Biochemist: The target is the cyanophage baseplate Pam3 plug gp18 domain-containing protein from Formicincola oecophyllae.

Target sequence: MITIYFEPSQYTAPPFQFSCALAEDNMTVSITWNAAAGRWYFRLQDGSFETLLYRPLIASPVDYDFNLVAGLSASSIVFREATQMFEITP

Starting antibody Fv, numbered sequentially along each chain: VH: QVQLKESGPGILQPSQTLSLTCSFSGFSGPAEGLDFSWIRQPSGKGLEWLAHIQPGDIKNYNPSLKSRLKISKDTSNNQVFLKITSVDTADTATYYCVQWNEPYWGQGTSVTVSS VL: DIVLTQSPGSLAVSLGQRATISCRASESLNMDGTNYLHWYQQKPGQPPKLLIYRASNRASGIPDRFSGSGSRTDFTLTINPVEADDVATYYCQQLLKYPLTFGAGTKLEIK

Computed backbone of the complex, before any changes:
Amino acid sequence: MITIYFEPSQYTAPPFQFSCALAEDNMTVSITWNAAAGRWYFRLQDGSFETLLYRPLIASPVDYDFNLVAGLSASSIVFREATQMFEITP
Amino acid sequence: QVQLKESGPGILQPSQTLSLTCSFSGFSGPAEGLDFSWIRQPSGKGLEWLAHIQPGDIKNYNPSLKSRLKISKDTSNNQVFLKITSVDTADTATYYCVQWNEPYWGQGTSVTVSS
Amino acid sequence: DIVLTQSPGSLAVSLGQRATISCRASESLNMDGTNYLHWYQQKPGQPPKLLIYRASNRASGIPDRFSGSGSRTDFTLTINPVEADDVATYYCQQLLKYPLTFGAGTKLEIK
């Protein structure tokens, strides 16, 4: 499991971005502020930078996993509310 | 109370390596979750972004200096570093450490490259 | 690289009047409805101070006589009314794409 910190209060920072290897491809995750919705959004792009998924960043509680890439990848990406960390299981 | 403090050599000669340190403190979250940039400003001139380090050790460099720049972060000692190799007089500037939450800017450290 | 062109390069404004500073980007700074442009004030011997983030949001502690507007490629910083403490150089900065870039600055003076 790979862990990556993200603080949702970083409104003045450049767009948060990281690469991770998922079962299907080497992917790029971007976390951006959606002004119309007034919240953070999760974007997944494949190796060709095609957007595969664009959804609200939904945090997981301590004892339940909201897999952000469920139905799209055999891997999992969870954003853990208590630690402010992405938990990536390739 | 958030604090950023840059330190560096003050004066160095052409062809040497410039090593800068930014010491940070007062953040409530883990240092691993913090992103930092180095930005420089020659006296009386504009601002130039040099490098950025994100969580997960993700690094971005200004392509005009890319081969000369190295940014790193030591979360155990709450420090961010910048190295610039093969300096010349064009590298004379005030160098700022920037943390992007507010953003927070250090006071800057003056670097002069002179023969 | 995204080039930011500020105009004017310098500006002289009477106390109590309006100052308007323009920043034009070589490509759109909008992503997902958010414009990734900041405005800074810098006085001699000091680091830049954030005034406006994401085009139109005032930073903490910034008086409401500073305002930002615009979208995509065309952005404006307005200071109304101008006070003596506003003598400084003003910079725009884009944070959408690397390399992060700044405008060349606009020097505000009181005439």

All the structures and effects on binding we discuss come from computation, not experiment.

What happens with VH Trp100 to Leu and VH Pro103 to Asp, both in CDR-H3?

Structural biologist: VH Trp100 rests on target Ala13 and Pro14, its backbone hydrogen-bonded to target Thr12, which VH Pro103 grazes. The variant is predicted to bind more tightly and becomes the current lead. VH Leu100 only brushes target Tyr11, but VH Asp103 sits against it, and the VH Asn101 backbone trades its bond to target Thr12 for one to Ser9. The loop may settle better, though neither mutation can be credited alone.

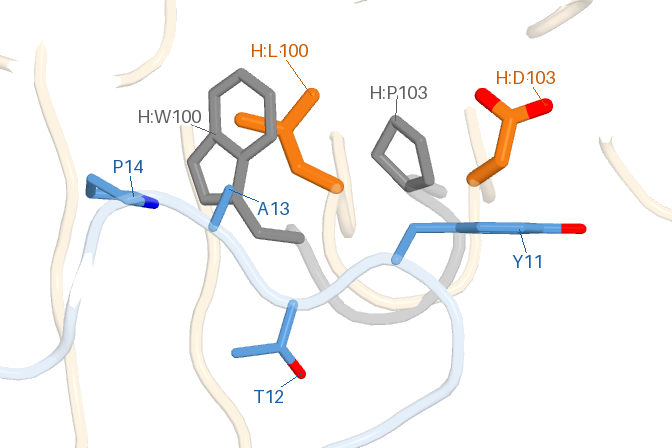
VH Trp100 to Leu and Pro103 to Asp, with old side chains gray, new ones orange and target Tyr11 through Pro14 blue. Dashes in these pictures mark polar contacts in a single prediction; the text counts only contacts that most of the models share.

Biochemist: What about VH Glu102 to Ile with VL Arg54 to Leu?

Structural biologist: The CDR-H3 glutamate touches target Ser9, and the CDR-L2 arginine lies against target Trp33. Predicted binding is weaker. The isoleucine merely skims target Tyr11, and the leucine target Gln10 and Ala13. These branched hydrocarbons probably lack the reach of the polar side chains they replace.

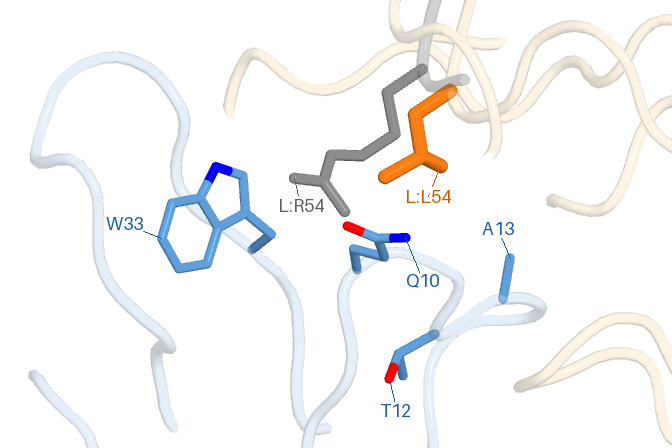
VL Arg54 to Leu near target Gln10, Thr12, Ala13 and Trp33.

Biochemist: And VH Pro55 to Tyr, VH Ile58 to Thr and VL Tyr53 to Ile?

Structural biologist: In CDR-H2, the proline meets target Tyr5 and the isoleucine lightly touches the target strand from Phe16 to Phe18. The VL framework tyrosine contacts target Tyr11. This combination is predicted to impair binding severely. No reliable bound arrangement emerges, so crowding by the new tyrosine is only a guess.

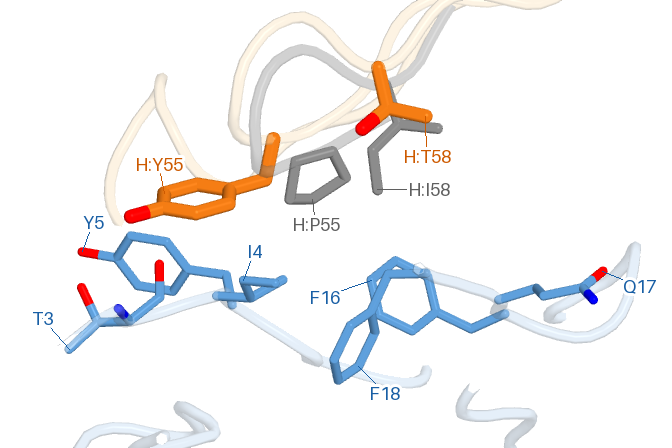
VH Pro55 to Tyr and Ile58 to Thr, overlaid on the earlier pose, near target Tyr5, Phe16 and Phe18.

Biochemist: Within CDR-L2, how do VL Arg54 to His and VL Ser60 to Asp fare?

Structural biologist: The arginine leans on target Trp33, while the serine backbone hydrogen-bonds to target Tyr11. The variant is predicted to bind more weakly. Histidine bonds to the backbone of target Tyr11 and Thr12, and aspartate to target Gln10. However, target Trp33 loses both the arginine contact and a hydrogen bond from VL Tyr36, which may outweigh those gains.

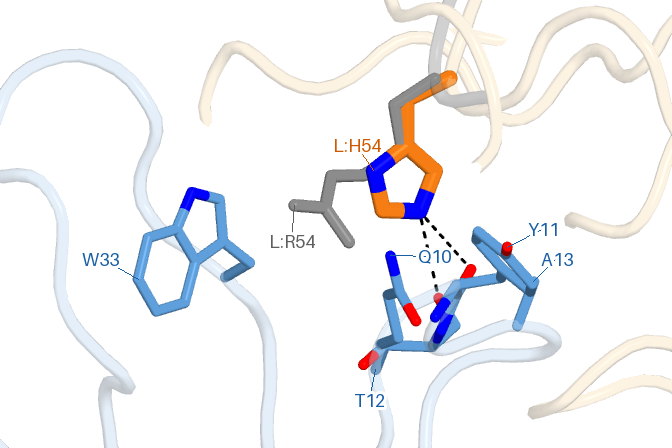
VL Arg54 to His beside target Tyr11, Thr12 and Trp33.

Biochemist: Suppose we take VH Asn101 to Thr and VL Tyr53 to Met.

Structural biologist: The asparagine touches target Thr12 and hydrogen-bonds with Ser9, Tyr11 and Ala13 in the same loop; the VL tyrosine adjoins target Tyr11. These mutations are predicted to weaken binding. Methionine still reaches target Tyr11, but threonine retains only the target Thr12 contact. Losing the hydrogen bonds to that loop is a likely cost.

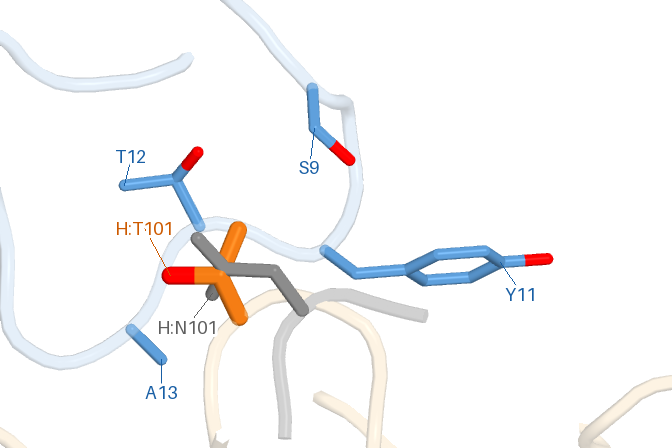
VH Asn101 to Thr with target Ser9, Tyr11, Thr12 and Ala13.

Biochemist: What do VH Pro55 to Ala and VL Ser60 to Gly do?

Structural biologist: Proline sits against target Tyr5, and the serine backbone bonds to target Tyr11. Here predicted binding is weaker than for the current lead. Glycine preserves that bond, whereas alanine scarcely reaches target Ile4 and Tyr5, and VH Glu32 also leaves that tyrosine. Proline's rigid ring may help seat VH on this strand.

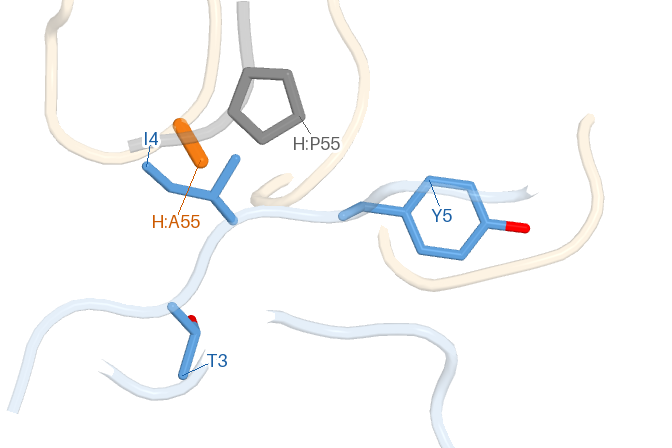
VH Pro55 to Ala near target Thr3, Ile4 and Tyr5, with the old binder overlaid on the new pose.

Biochemist: How about VH Asp103 to Phe with VL Gly33 to Leu?

Structural biologist: The aspartate contacts target Tyr11, and the CDR-L1 glycine grazes target Ala35. The variant is predicted to bind far more weakly, with no dependable placement on the target. Both mutations add bulk, and losing glycine could strain its loop, but there are no contacts to settle the cause.

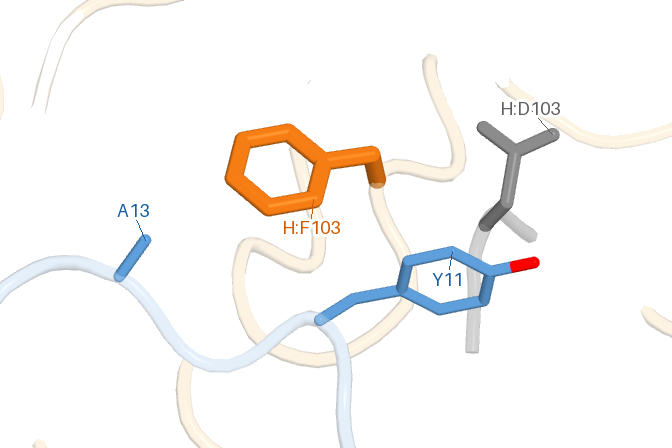
VH Asp103 to Phe near target Tyr11 and Ala13.

Biochemist: What of VH Gly33 to Lys, VL Asp32 to Glu and VL Tyr53 to Phe?

Structural biologist: The CDR-H1 glycine brushes target Tyr5, and the VL tyrosine meets target Tyr11. The CDR-L1 aspartate forms a salt bridge with target Arg43 and hydrogen bonds with target Thr32, Ala35 and Tyr54. Predicted binding is essentially unchanged, so the current lead stays. Lysine gains a salt bridge to target Glu7 and phenylalanine keeps the ring contact, but glutamate drops the bonds to target Thr32 and Tyr54. Gains and losses may cancel.

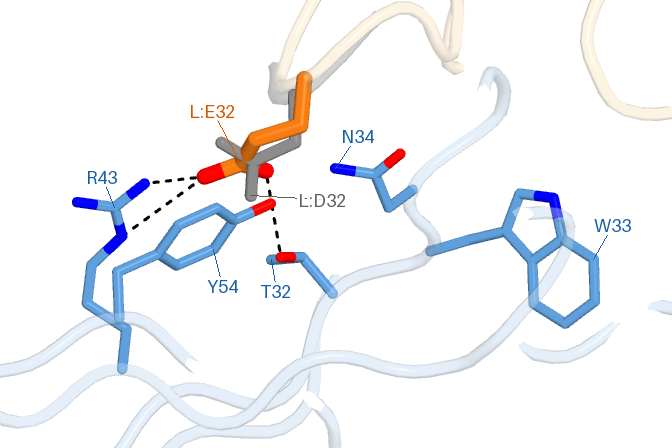
VL Asp32 to Glu among target Thr32, Arg43 and Tyr54.

Biochemist: And VH Gly33 to Ala together with VL Met31 to Leu?

Structural biologist: Glycine makes only glancing contact with target Tyr5, while the CDR-L1 methionine rests on target Thr32. The pair is predicted to improve binding, and both are carried forward. Leucine keeps methionine's contact, and alanine nestles against target Tyr5 and Glu7. Its methyl group plausibly fills a small gap, although the less flexible leucine could contribute too.

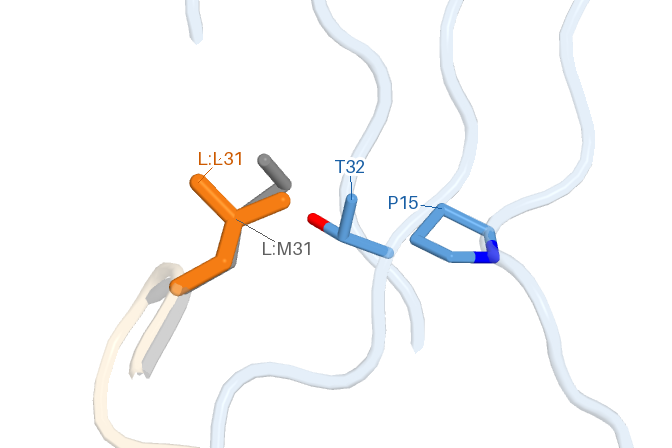
VL Met31 to Leu beside target Pro15 and Thr32.

Biochemist: What follows from VH Asn101 to Asp, VL Tyr36 to Asp and VL Leu96 to Ile?

Structural biologist: The asparagine bonds along the target loop from Ser9 to Ala13. VL Tyr36 covers target Ala13 and Pro15 and bonds to the target Trp33 backbone; the CDR-L3 leucine skims target Pro15. Predicted binding is much weaker, and the complex cannot be modelled with confidence. Removing an aromatic ring and burying negative charges against an uncharged loop could both be costly.

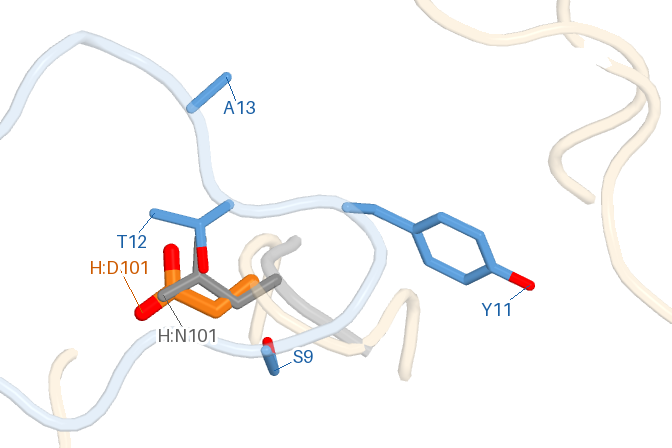
VH Asn101 to Asp, overlaid on the earlier pose, with target Ser9, Tyr11, Thr12 and Ala13.

Biochemist: What about VH Pro55 to Trp and VL Ala59 to Trp?

Structural biologist: In the current lead, the proline touches target Tyr5 and Phe16, and the CDR-L2 alanine touches target Tyr11. The mutations are predicted to weaken binding greatly. Without a trustworthy pose, I can only suggest that the large indole rings do not fit where small residues already meet the target.

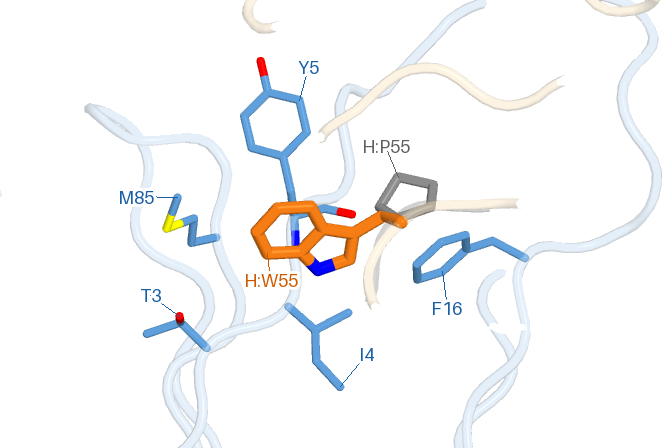
VH Pro55 to Trp near target Tyr5, Phe16 and Met85.

Biochemist: How does the variant with VH Leu34 to Lys, VH Asn101 to Gln and VL Leu95 to Gly compare?

Structural biologist: VH Leu34 has no persistent target contact, the asparagine bonds with target Ser9, Tyr11 and Ala13, and VL Leu95 in CDR-L3 abuts target Ala13. Predicted binding is stronger, making this the current lead. Lysine forms a salt bridge with target Glu7. Glutamine keeps just the backbone bond with target Tyr11, but VH Leu100 now pairs backbone to backbone with target Thr12. Glycine hardly touches the target loop and may leave it room to settle against CDR-H3. The individual contributions remain unresolved.

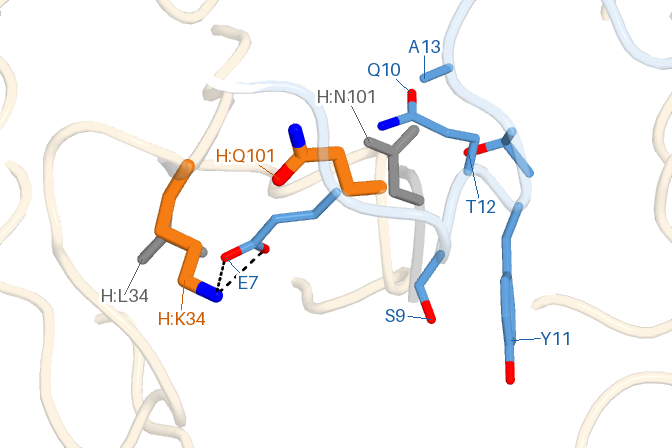
VH Asn101 to Gln and Leu34 to Lys with target Glu7 and Ser9 through Ala13.

Biochemist: And VH Pro30 to Glu with VH Leu100 to Ile?

Structural biologist: The CDR-H1 proline lies on target Tyr5; the leucine touches target Ala13 and bonds through its backbone to target Thr12. This variant is predicted to bind more weakly. Both replacements keep their packing, yet the CDR-H3 backbone bonds to target Tyr11 and Thr12 disappear. Isoleucine branches close to the backbone and may distort that pairing.

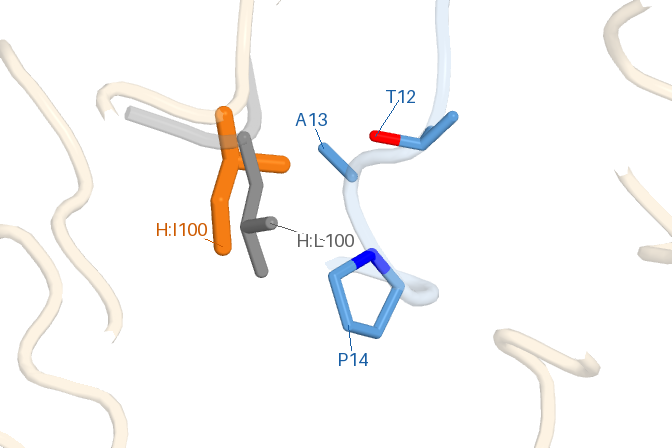
VH Leu100 to Ile beside target Thr12, Ala13 and Pro14.

Biochemist: What happens with VL Asp32 to Glu and VL Tyr53 to Glu?

Structural biologist: The aspartate engages target Thr32, Ala35, Arg43 and Tyr54, and the framework tyrosine flanks target Tyr11. Together they are predicted to impair binding sharply when mutated this way. VL Glu32 retains the aspartate's interactions here, but VL Glu53 shifts to target Gln10, and CDR-H3 loses its backbone pairing. I suspect VL position 53, since the earlier variant combining VL Glu32 with phenylalanine there was about neutral.

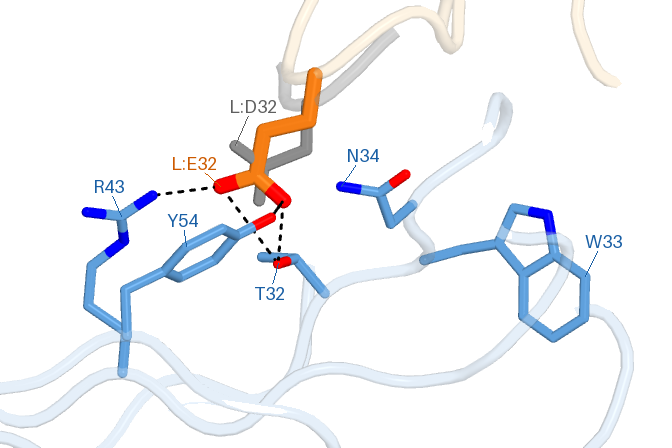
VL Asp32 to Glu with target Thr32, Trp33, Asn34, Arg43 and Tyr54.

Biochemist: Consider VH Glu32 to Ser and VL Gly95 to Val.

Structural biologist: The glutamate contacts target Tyr5, and the glycine lightly touches target Ala13 through Pro15. Predicted binding is weaker. Serine keeps the tyrosine contact and valine presses on target Ala13, while VH Leu100 loses its bonds to target Thr12 and VH His52 leaves target Pro14. Valine may nudge the target loop out of place.

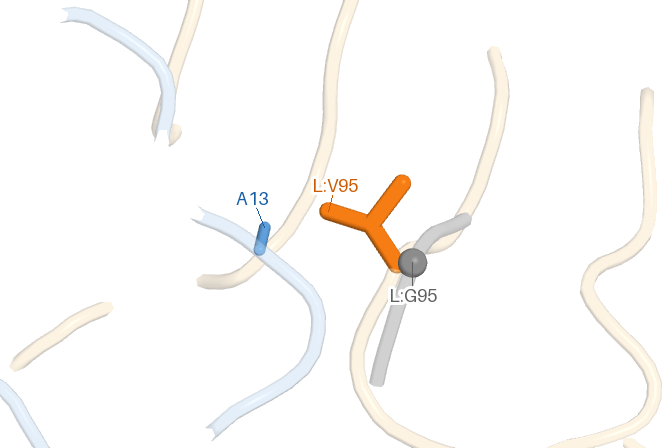
VL Gly95 to Val next to target Ala13.

Biochemist: What about VH Ala33 to Gly, VH Gln101 to Asn and VL Gly95 to Val?

Structural biologist: Alanine meets target Tyr5 and Glu7, glutamine pairs with the target Tyr11 backbone, and glycine skims target Ala13 through Pro15. The combination is predicted to weaken binding. Asparagine recovers its earlier bonds, but VH Gly33 makes little contact. Valine again meets target Ala13, and VH Leu100 again loses its bonds to target Thr12, which supports the crowding explanation without isolating it.

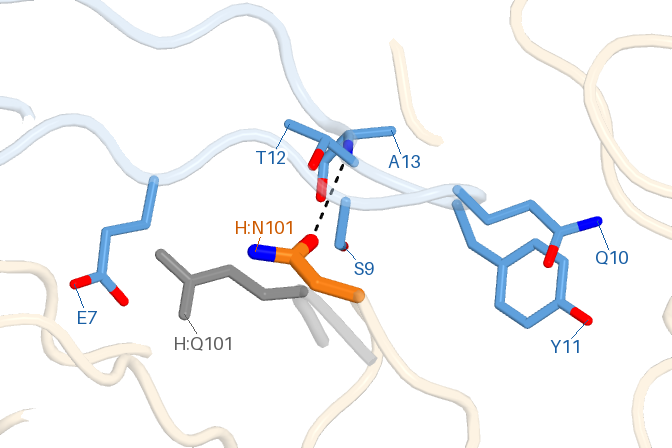
VH Gln101 to Asn with target Glu7 and Ser9 through Ala13.

Biochemist: Which design comes out best overall?

Structural biologist: The one carrying VH Gly33 to Ala, Leu34 to Lys, Trp100 to Leu, Asn101 to Gln and Pro103 to Asp, plus VL Met31 to Leu and Leu95 to Gly. It is predicted to bind far more tightly than the starting antibody, with a confidently modelled interface.

Its sequence: VH: QVQLKESGPGILQPSQTLSLTCSFSGFSGPAEAKDFSWIRQPSGKGLEWLAHIQPGDIKNYNPSLKSRLKISKDTSNNQVFLKITSVDTADTATYYCVQLQEDYWGQGTSVTVSS VL: DIVLTQSPGSLAVSLGQRATISCRASESLNLDGTNYLHWYQQKPGQPPKLLIYRASNRASGIPDRFSGSGSRTDFTLTINPVEADDVATYYCQQGLKYPLTFGAGTKLEIK

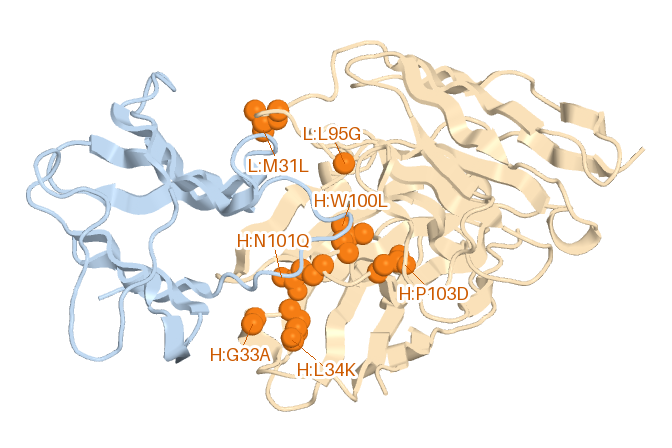
The whole final complex, with the target pale blue, the binder pale orange and side chains that differ from the start as orange spheres.

Biochemist: So what does this target want from a binder?

Structural biologist: The predictions favor backbone pairing of VH Leu100 and Gln101 with target Thr12 and Tyr11, apparently helped by the space at VL Gly95. They favor compact VH Ala33 and Pro55 against target Tyr5, and a positive VH Lys34 opposite target Glu7. On the VL side, they favor an acid at position 32 facing target Arg43, aromatic rings at 36 and 53 against target Pro15 and Tyr11, and the long arginine at 54.

Because the mutations come in groups, the cautions are inferences. They argue against large rings at VH 55 or 103, branching near the backbone at VH 100, VH 101 or VL 95, and new acids facing the target loop at VH 101, VL 36 or VL 53.